# Designing a nanobody against leucine-rich repeat-containing protein 40

The target is leucine-rich repeat-containing protein 40 from Rhabditida, possibly just one domain of it.

Target sequence: MSTGVLPFVKGIDFSYNDFSGDRFPVEVEQMTQMTWLKLNHACLERVPDELSRLTNLEHLQMTCNTLSSVHGELSDLPRLRSVIVRHNQIKTSGIPTDIFRMKDLTIIDFSHNTLREVPPNLEYAKCAIVLNLSHNNIENIPNAVFSNLIDLLYLDLSNNKLEMLPPQIRRLTTLQVLRLSNNPLHHFQLKQLPSMKALRVLHMRNTSRTLENIPPTLDDLDNLQDVDFSHNNLPEVPDCLYKLKKLRKLDISHNQVFYLTSYFRCSC

Starting nanobody, numbered sequentially along the chain: QVQLVESGGGLVQAGGSLRLSCAASGSISSKLIPGWYRQAPGKQRELVAAIFNDGGITYADSVKGRFTLSRDNAKNTVYLQMNSLKPEDTAVYYCNVISEFSYWGQGTQVTVSS

Modelled complex:
């Protein structure tokens, strides 16, 4: 098996320790049996080099640090299944081109960083299930990203600077949760969404929704259960929502709605 | 920590049925996203079915109408009922649970003979 420091330990939570000034314990490189590691709130300024030796590592969290980059040694970890680096200072230029080529990568969380665009290399994360890029400064999404993330269940792009989405979003036919809230999506007409038949949750708070940019074919999303169109200045509930037979939660708050129609259009 | 153990795989003739089970050693609470994935030899792993906390279920197009995902929270177990099996369904089936980490079982072989 292994020898050295804490040889039977499968995972360590090092969160809330002070590893500033490169004080990360070098002995961690000997703990090659570890499958998970948490370094949240750990005063990290960079990814510790010692992590490159942890070839059995499946799960890594480094939330709430001051990382400006996620560098290359992580790309050599053959079993990595999740990378969670929420609340750092990572820029798009701080993400190496090959980090997303890990074949088993299923959870990717770069939320609360300073990304200005979705990294094009994210297209290689073909096994991704959960993608959280919320609370960045993202203005652009490369088309290929959505073409290759075909098993995605959860996508959070909320609180960015997106004005449109690429039409290839229609390829996300397994997606159940789409969070787009707090983006200036005035160029996005929602016409690609009806092909996303698995969608249950659609959150579009403060996304420049108008009756004109919500297509009547949105009623084809017959699995929708939770819709948030709050903060959009809508004059009424869009007609397509009345046809959603599974709708359980509708947030239309902070609009200009003052009536509900008693008319119910059901083609069944 | 969550450990996942799959069971119920095996050899079956085309048109037959199998029921896969995934038992968790830790709590499968309503905040977890359990699911089943499969990988045939030489192919990329693909989603079969996944269930969200609120009971929403996604199925791959290739299994819709034939497979049913369910869970029993009292037993910390997730089930995949596989009906009308085809040779194309032959694969190793993996249980997955998404929480703060992504937990995977070791896999169970399903072989469908023609």
């Amino acid at each position: 098996m292994s020898t050295g420091v804490l040889p039977f330990v499968k995972g360590i939570d090092f969160s809330y320790n002070d590893f500033s000034g490169d004080r990360f314990p070098v002995e961690v490189e000997q703990m090659t049996q570890m499958t998970w590691l948490k370094l949240n709130h750990a005063c990290l300024e960079r990814v510790p080099d010692e992590l490159s030796r942890l070839t059995n590592l499946e799960h890594l969290q480094m939330t709430c640090n001051t990382l400006s980059s996620v560098h290359g040694e992580l790309s050599d970890l053959p079993r990595l299944r999740s990378v969670i680096v929420r609340h750092n200072q990572i820029k798009t230029s701080g993400i190496p081109t090959d980090i997303f080529r890990m074949k088993d990568l299923t959870i990717i969380d770069f939320s609360h960083n300073t990304l200005r665009e979705v990294p094009p290399n994210l297209e290689y994360a073909k096994c991704a299930i959960v993608l959280n890029l919320s609370h960045n400064n993202i203005e652009n999404i490369p088309n290929a990203v959505f073409s290759n993330l075909i098993d995605l269940l959860y996508l959070d792009l909320s609180n960015n600077k997106l004005e449109m989405l690429p039409p290839q979003i229609r390829r996300l036919t397994t997606l159940q949760v789409l969070r787009l809230s707090n983006n200036p999506l005035h160029h996005f007409q929602l016409k690609q969404l009806p092909s996303m038949k698995a969608l249950r949750v659609l959150h579009m708070r403060n996304t420049s929704r108008t009756l004109e940019n919500i297509p009547p074919t949105l009623d084809d999303l017959d699995n929708l259960q939770d819709v948030d169109f709050s903060h959009n200045n809508l004059p009424e509930v869009p007609d397509c929502l009345y046809k959603l037979k599974k709708l359980r939660k509708l947030d239309i708050s902070h609009n200009q709605v003052f009536y509900l129609t008693s008319y119910f259009r059901c083609s069944c | 920590q969550v450990q996942l153990v799959e069971s119920g795989g095996g050899l079956v003739q085309a048109g037959g049925s199998l029921r896969l089970s995934c038992a968790a050693s830790g709590s499968i609470s309503s905040k977890l996203i359990p699911g089943w994935y499969r990988q045939a030899p030489g192919k990329q792993r693909e989603l079969v079915a996944a269930i969200f906390n609120d009971g929403g279920i996604t199925y791959a197009d290739s299994v819709k109408g034939r497979f049913t995902l369910s869970r029993d929270n009292a037993k910390n177990t997730v089930y995949l009922q596989m009906n009308s099996l085809k040779p194309e369904d032959t694969a190793v089936y993996y249980c997955n649970v998404i929480s703060e980490f992504s937990y995977w079982g070791q896999g169970t072989q399903v072989t469908v003979s023609s």

All structures and binding outcomes here come from computation, and none has been measured.

## 1. F52->W

Problem: Is F52->W, in the binder's CDR2, predicted to strengthen or weaken binding?

Solution: It is predicted to weaken it, so the starting design stays. F52 rests against the target's L153, Q176, V177 and R200. With tryptophan there, the model finds no reliable binding position. The larger ring may be hard to accommodate in this sequence, but there are no contacts to confirm that.

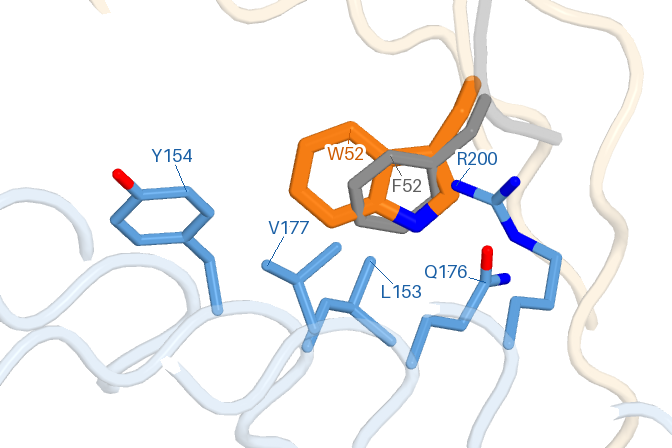
F52->W beside target L153, Y154, Q176, V177 and R200, with the old side chain gray, the new one orange and target residues blue. Throughout, dashed lines are the polar contacts of just the one model drawn; a bond that most other predictions lack is treated as absent in the text.

## 2. S102->A

Problem: Does S102->A, in CDR3, make the binder hold the target more tightly?

Solution: Seemingly not; the predicted grip stays similar, and the mutation is not kept. S102 hydrogen-bonds to target T106 and touches I107, while its backbone bonds to target H59. Alanine keeps the backbone bond and nestles against T106 and I107. A small nonpolar contact appears to be a fair trade for the hydroxyl.

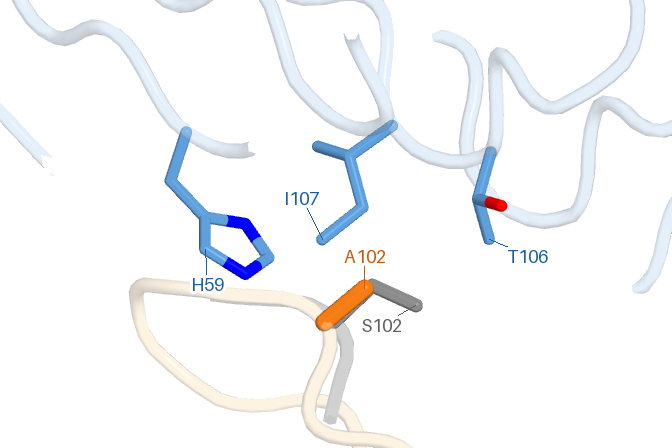
S102->A with target H59, T106 and I107.

## 3. A50->S/G56->R

Problem: Would A50->S/G56->R, both in CDR2, make a stronger or a weaker candidate?

Solution: Weaker, the prediction suggests, and both are dropped. A50 touches target L153, while G56 only grazes target Q176 and R200. The variant has no dependable placement. Serine adds polarity beside a leucine, and arginine brings bulk and positive charge near R200. Either could be responsible.

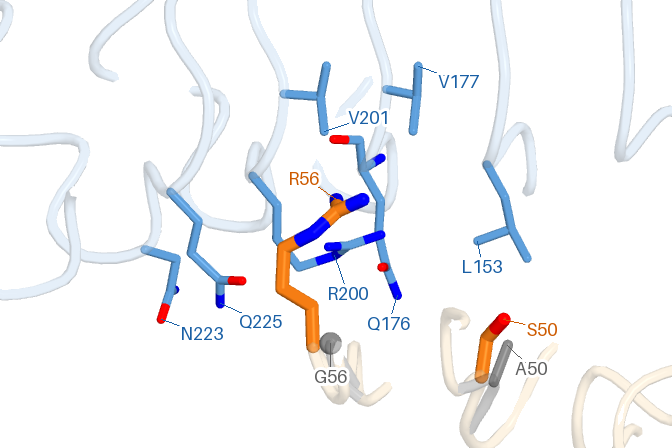
A50->S/G56->R laid onto the earlier design's pose, with target L153, Q176, V177, R200, V201, N223 and Q225.

## 4. F52->W/S102->A

Problem: Would F52->W/S102->A be a gain or a loss for binding?

Solution: A predicted gain, making this the best design so far. W52 keeps phenylalanine's contacts with target L153, Q176, V177 and R200. It also reaches Y154 and hydrogen-bonds to Q176, as befits a broader ring with an NH group. A102 lies against target T106 and I107 without the backbone bond to H59, and the binder's W104 now hydrogen-bonds to T106.

Neither mutation helps alone, so the benefit belongs to the pair. Perhaps alanine lets the binder settle in a way that makes room for tryptophan.

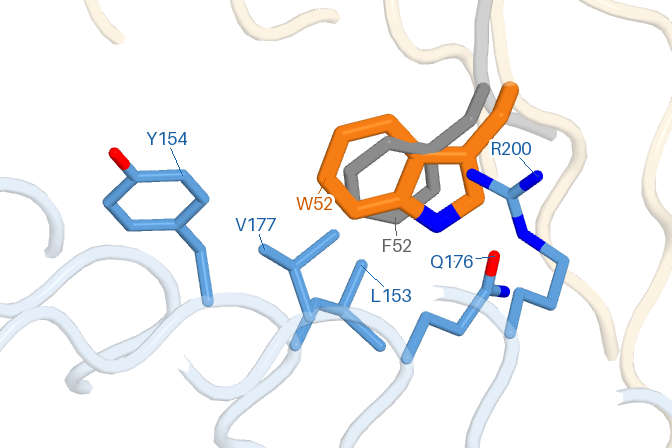
F52->W with target L153, Y154, Q176, V177 and R200.

## 5. P34->A/S99->I

Problem: Would one expect P34->A/S99->I to bind less well than the best design so far?

Solution: Yes, much weaker binding is expected, and the pair is set aside. P34, in CDR1, has no lasting target contact, and S99, in CDR3, only brushes target I107. No convincing complex emerges. Removing a proline or adding a branched side chain could alter a loop's shape, but this design cannot separate the two.

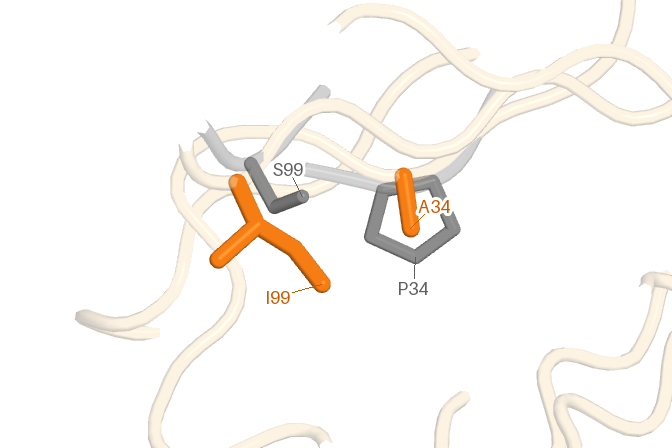
P34->A/S99->I, with no target residue close enough to draw.

## 6. S29->A/S99->I

Problem: Does S29->A/S99->I favor binding or disfavor it?

Solution: It strongly disfavors it in the model, and neither mutation is kept. S29, in CDR1, makes no steady contact with the target, and S99 is only at the fringe of target I107. Again the binding position is uncertain. Isoleucine at 99 is common to both setbacks, which makes it a suspect without proving the case.

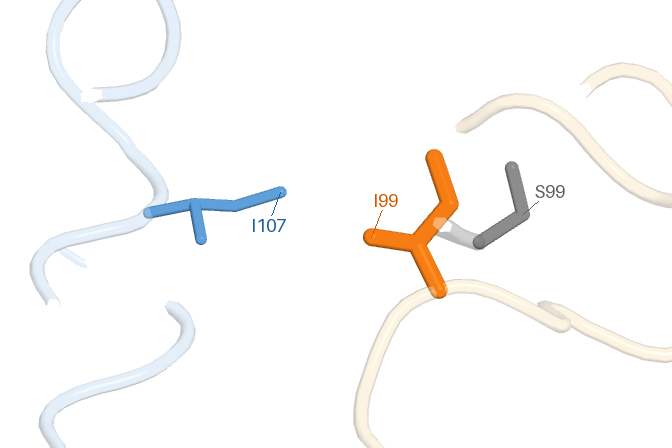
S99->I with target I107.

## 7. S29->A

Problem: Is S29->A alone predicted to strengthen or weaken binding?

Solution: It is predicted to weaken it greatly, so S29 stays. Losing this hydroxyl is enough to leave the model without a reliable complex, which means design 6 cannot be blamed on isoleucine alone. Contacts do not explain the result, since S29 has no stable partner on the target. It may support CDR1's shape.

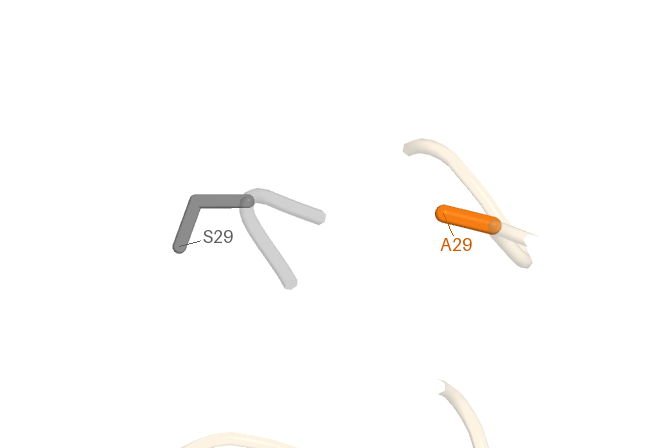
S29->A laid onto the earlier design's pose, with no target residue close enough to draw.

## 8. N53->S

Problem: Does N53->S, in CDR2, give a tighter hold on the target?

Solution: Seemingly not; the predicted grip loosens sharply, and N53 stays. It has no persistent target contact, yet the serine variant cannot be placed with confidence. Asparagine often stabilizes turns, so it may help position its binder neighbors: W52, and D54, which forms a salt bridge with target R200.

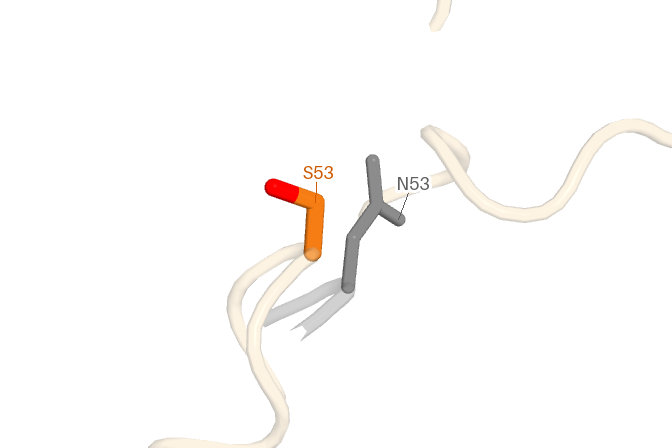
N53->S, with no target residue close enough to draw.

## 9. P34->A

Problem: Would P34->A alone make a stronger or a weaker candidate?

Solution: Much stronger, by prediction, and it becomes the best design so far, alongside W52 and A102. Neither proline nor alanine at 34 steadily touches the target, but the interface shifts around it. The binder's I33 and L47 gain contact with target L153, and its T58 settles against target Q176. Meanwhile, binder Q44, L47 and I98 lose contact with target K126, T174 and I129, respectively.

Freeing the backbone from proline's ring plausibly lets hydrophobic side chains gather around L153. The result also points to S99->I as the trouble in design 5, at least when paired with A34.

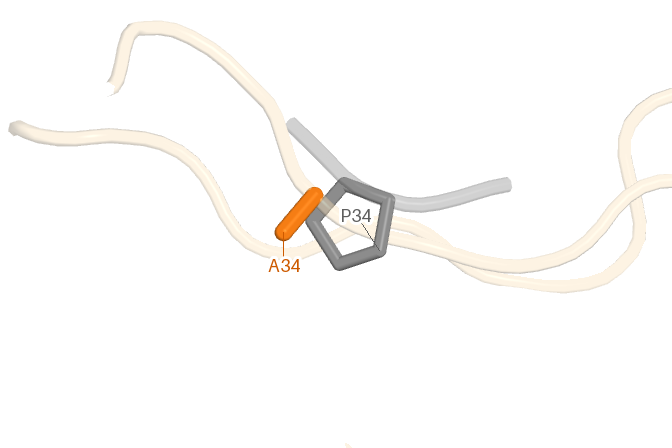
P34->A, with no target residue close enough to draw.

## 10. A102->D

Problem: Would A102->D be a gain or a loss for binding?

Solution: Neither, according to the prediction, so A102 stays. Aspartate keeps alanine's contacts with target T106 and I107, adds a hydrogen bond to T106 and forms a salt bridge with target R81. Elsewhere, binder Y37 loses touch with target I129. That loss, or the cost of stripping water from a charged group, may cancel the new bonds.

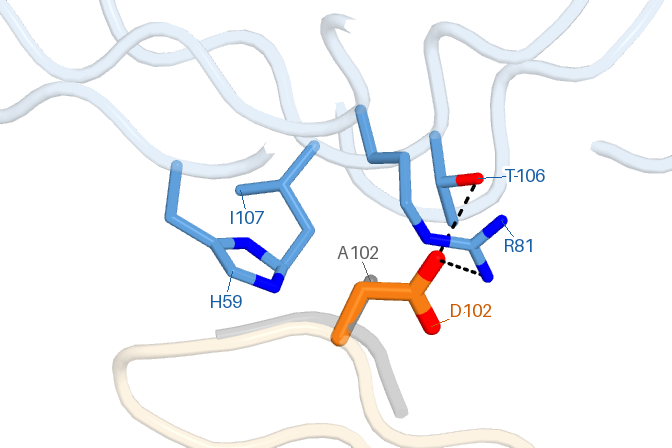
A102->D with target H59, R81, T106 and I107.

## 11. D54->Q

Problem: Would one expect D54->Q, in CDR2, to bind less well than the best design so far?

Solution: Yes, far weaker binding is expected, and D54 stays. Its salt bridge with target R200 disappears, and neutral glutamine finds no steady partner. The binder's L47 and W52 also leave target L153, while its R45 switches salt bridges from target D151 to D104. The negative charge at 54 seems to help hold the wider interface in place.

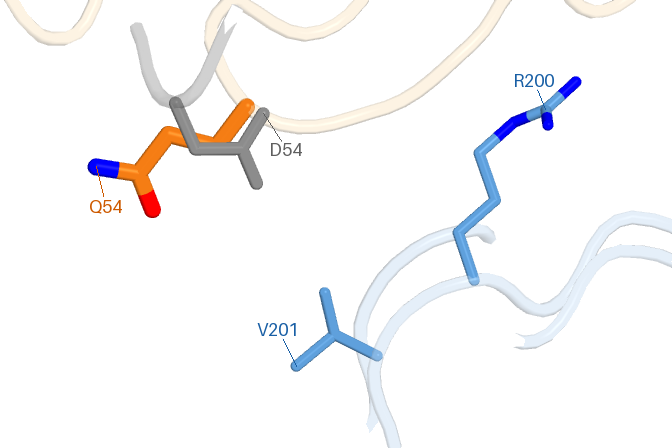
D54->Q with target R200 and V201.

## 12. F101->I

Problem: Does F101->I, in CDR3, favor binding or disfavor it?

Solution: The model says it disfavors it, so F101 stays. Phenylalanine lies against target W36, K38 and H59, whereas isoleucine reaches only H59. The binder also loses E100's salt bridge to target K38 and T58's contact with target R200. Hydrophobicity alone seems insufficient here, where a flat ring can span aromatic neighbors and the stalk of a lysine.

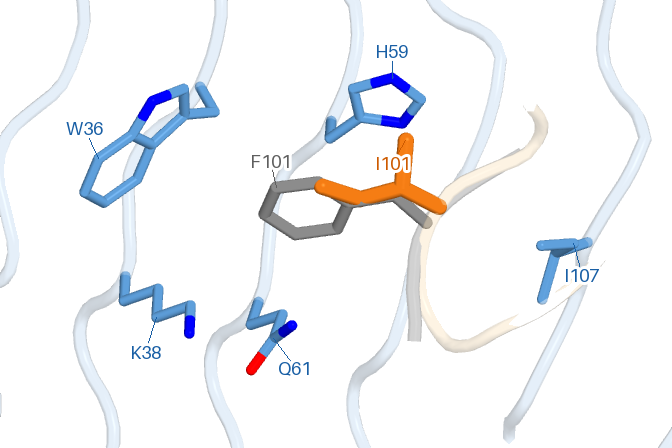
F101->I with target W36, K38, H59, Q61 and I107.

## 13. F101->K

Problem: Is F101->K predicted to strengthen or weaken binding?

Solution: It is predicted to weaken it greatly and is dropped. Lysine still reaches target W36 and H59 but loses K38. Binder E100 gains a hydrogen bond to target Q61, while binder T58 leaves target R200. Like isoleucine, lysine lacks a ring, and its positive charge near the target's K38 may explain the larger penalty.

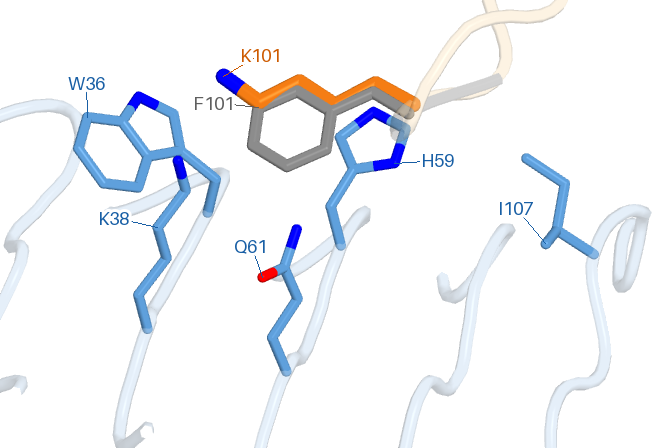
F101->K with target W36, K38, H59, Q61 and I107.

## 14. D54->N/T58->I

Problem: Does D54->N/T58->I, in CDR2, hold the target more tightly?

Solution: Seemingly not; the predicted grip is far looser, and both are discarded. Asparagine only skims target R200, with no salt bridge. T58 hydrogen-bonds to target Q176 and touches R200; isoleucine gives up both interactions and sits against T174, Q176 and A198. Binder R45 and L47 also lose their links to target D151 and L153, respectively. The missing charge fits design 11, though the two mutations' shares are unknown.

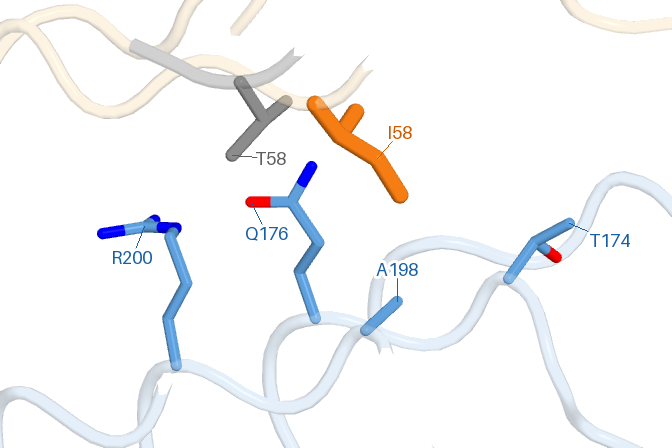
T58->I with target T174, Q176, A198 and R200.

## 15. D54->K/A102->R

Problem: Would D54->K/A102->R make a stronger or a weaker candidate?

Solution: Far weaker, the prediction suggests, so neither is kept. D54 pairs with target R200, and A102 fits against target T106 and I107, near R81. The variant yields no trustworthy complex. Each mutation puts positive charge near a target arginine, so repulsion is plausible at either site.

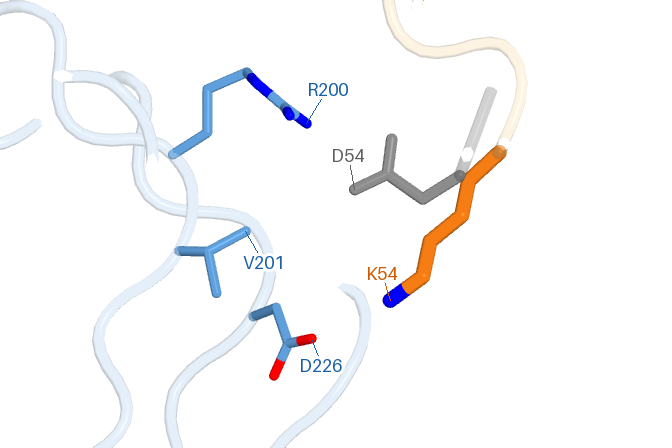
D54->K laid onto the earlier design's pose, with target R200, V201 and D226.

## 16. W52->F/A102->S

Problem: Would W52->F/A102->S, restoring both starting residues, be a gain or a loss?

Solution: A large predicted loss, so W52 and A102 stay. Phenylalanine gives up the contact with target Y154 and the hydrogen bond to Q176. Serine hydrogen-bonds to target T106, and its backbone bonds to target H59 and S82, but binder R45 loses its salt bridge with target D151. The pair from design 4 evidently still matters with A34 present.

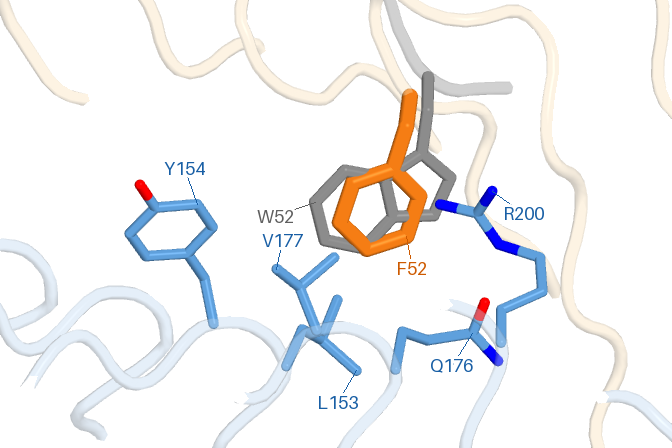
W52->F with target L153, Y154, Q176, V177 and R200.

## 17. L32->P

Problem: Would one expect L32->P, in CDR1, to bind less well than the best design so far?

Solution: Yes, much weaker binding is expected, and L32 stays. Leucine lightly touches target V130 and Y154, while proline makes no steady contact. Binder L47 gains a backbone hydrogen bond to target D151, but binder R45 loses its salt bridge there and T58 leaves target R200. With so little direct contact at stake, a distorted CDR1 backbone is a plausible cause.

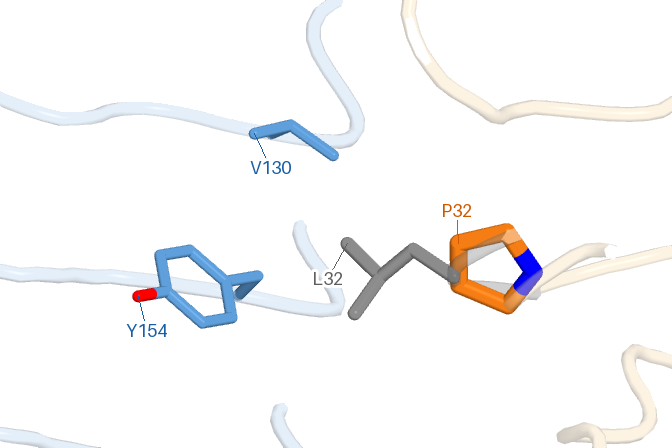
L32->P with target V130 and Y154.

## What this target wants from a binder

The best design overall is design 9, carrying P34->A/F52->W/S102->A. It is predicted to bind far better than the start, with a confidently modelled interface.

Final sequence: QVQLVESGGGLVQAGGSLRLSCAASGSISSKLIAGWYRQAPGKQRELVAAIWNDGGITYADSVKGRFTLSRDNAKNTVYLQMNSLKPEDTAVYYCNVISEFAYWGQGTQVTVSS

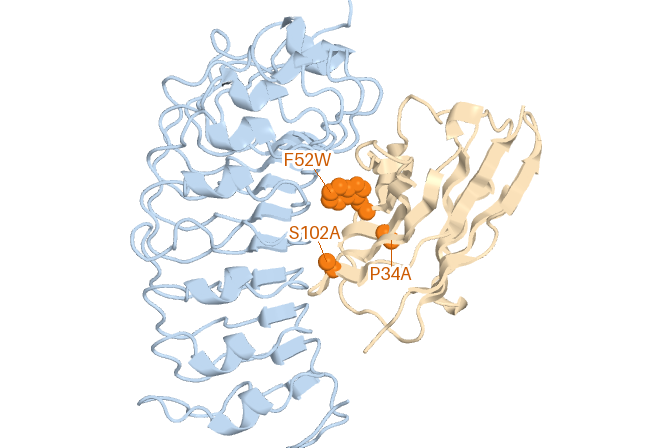
The final complex, with the target pale blue, the binder pale orange and side chains that differ from the start shown as orange spheres.

In CDR2, the predictions favor tryptophan at 52, paired with alanine at 102, to cover target L153, Y154, V177 and R200 and hydrogen-bond to Q176. They favor a negative charge at 54, facing target R200. T58 offers another hydrogen bond to Q176, though it is never changed alone.

In CDR3, they favor an aromatic ring at 101 against target W36, K38 and H59, with E100 beside it pairing with K38. Position 102, next to target T106 and I107, takes alanine or aspartate about equally well.

In CDR1, they favor alanine over proline at 34, which accompanies binder I33 and L47 closing around target L153. The framework contributes too: R45 pairs with target D151, a bridge missing from several weaker designs.

The predictions argue against removing the charge at 54 or the ring at 101, against proline at 32 and, less certainly, against isoleucine at 99 or positive charges near target R81 and R200. They also favor keeping S29 and N53, which appear to matter despite having no steady contact with the target.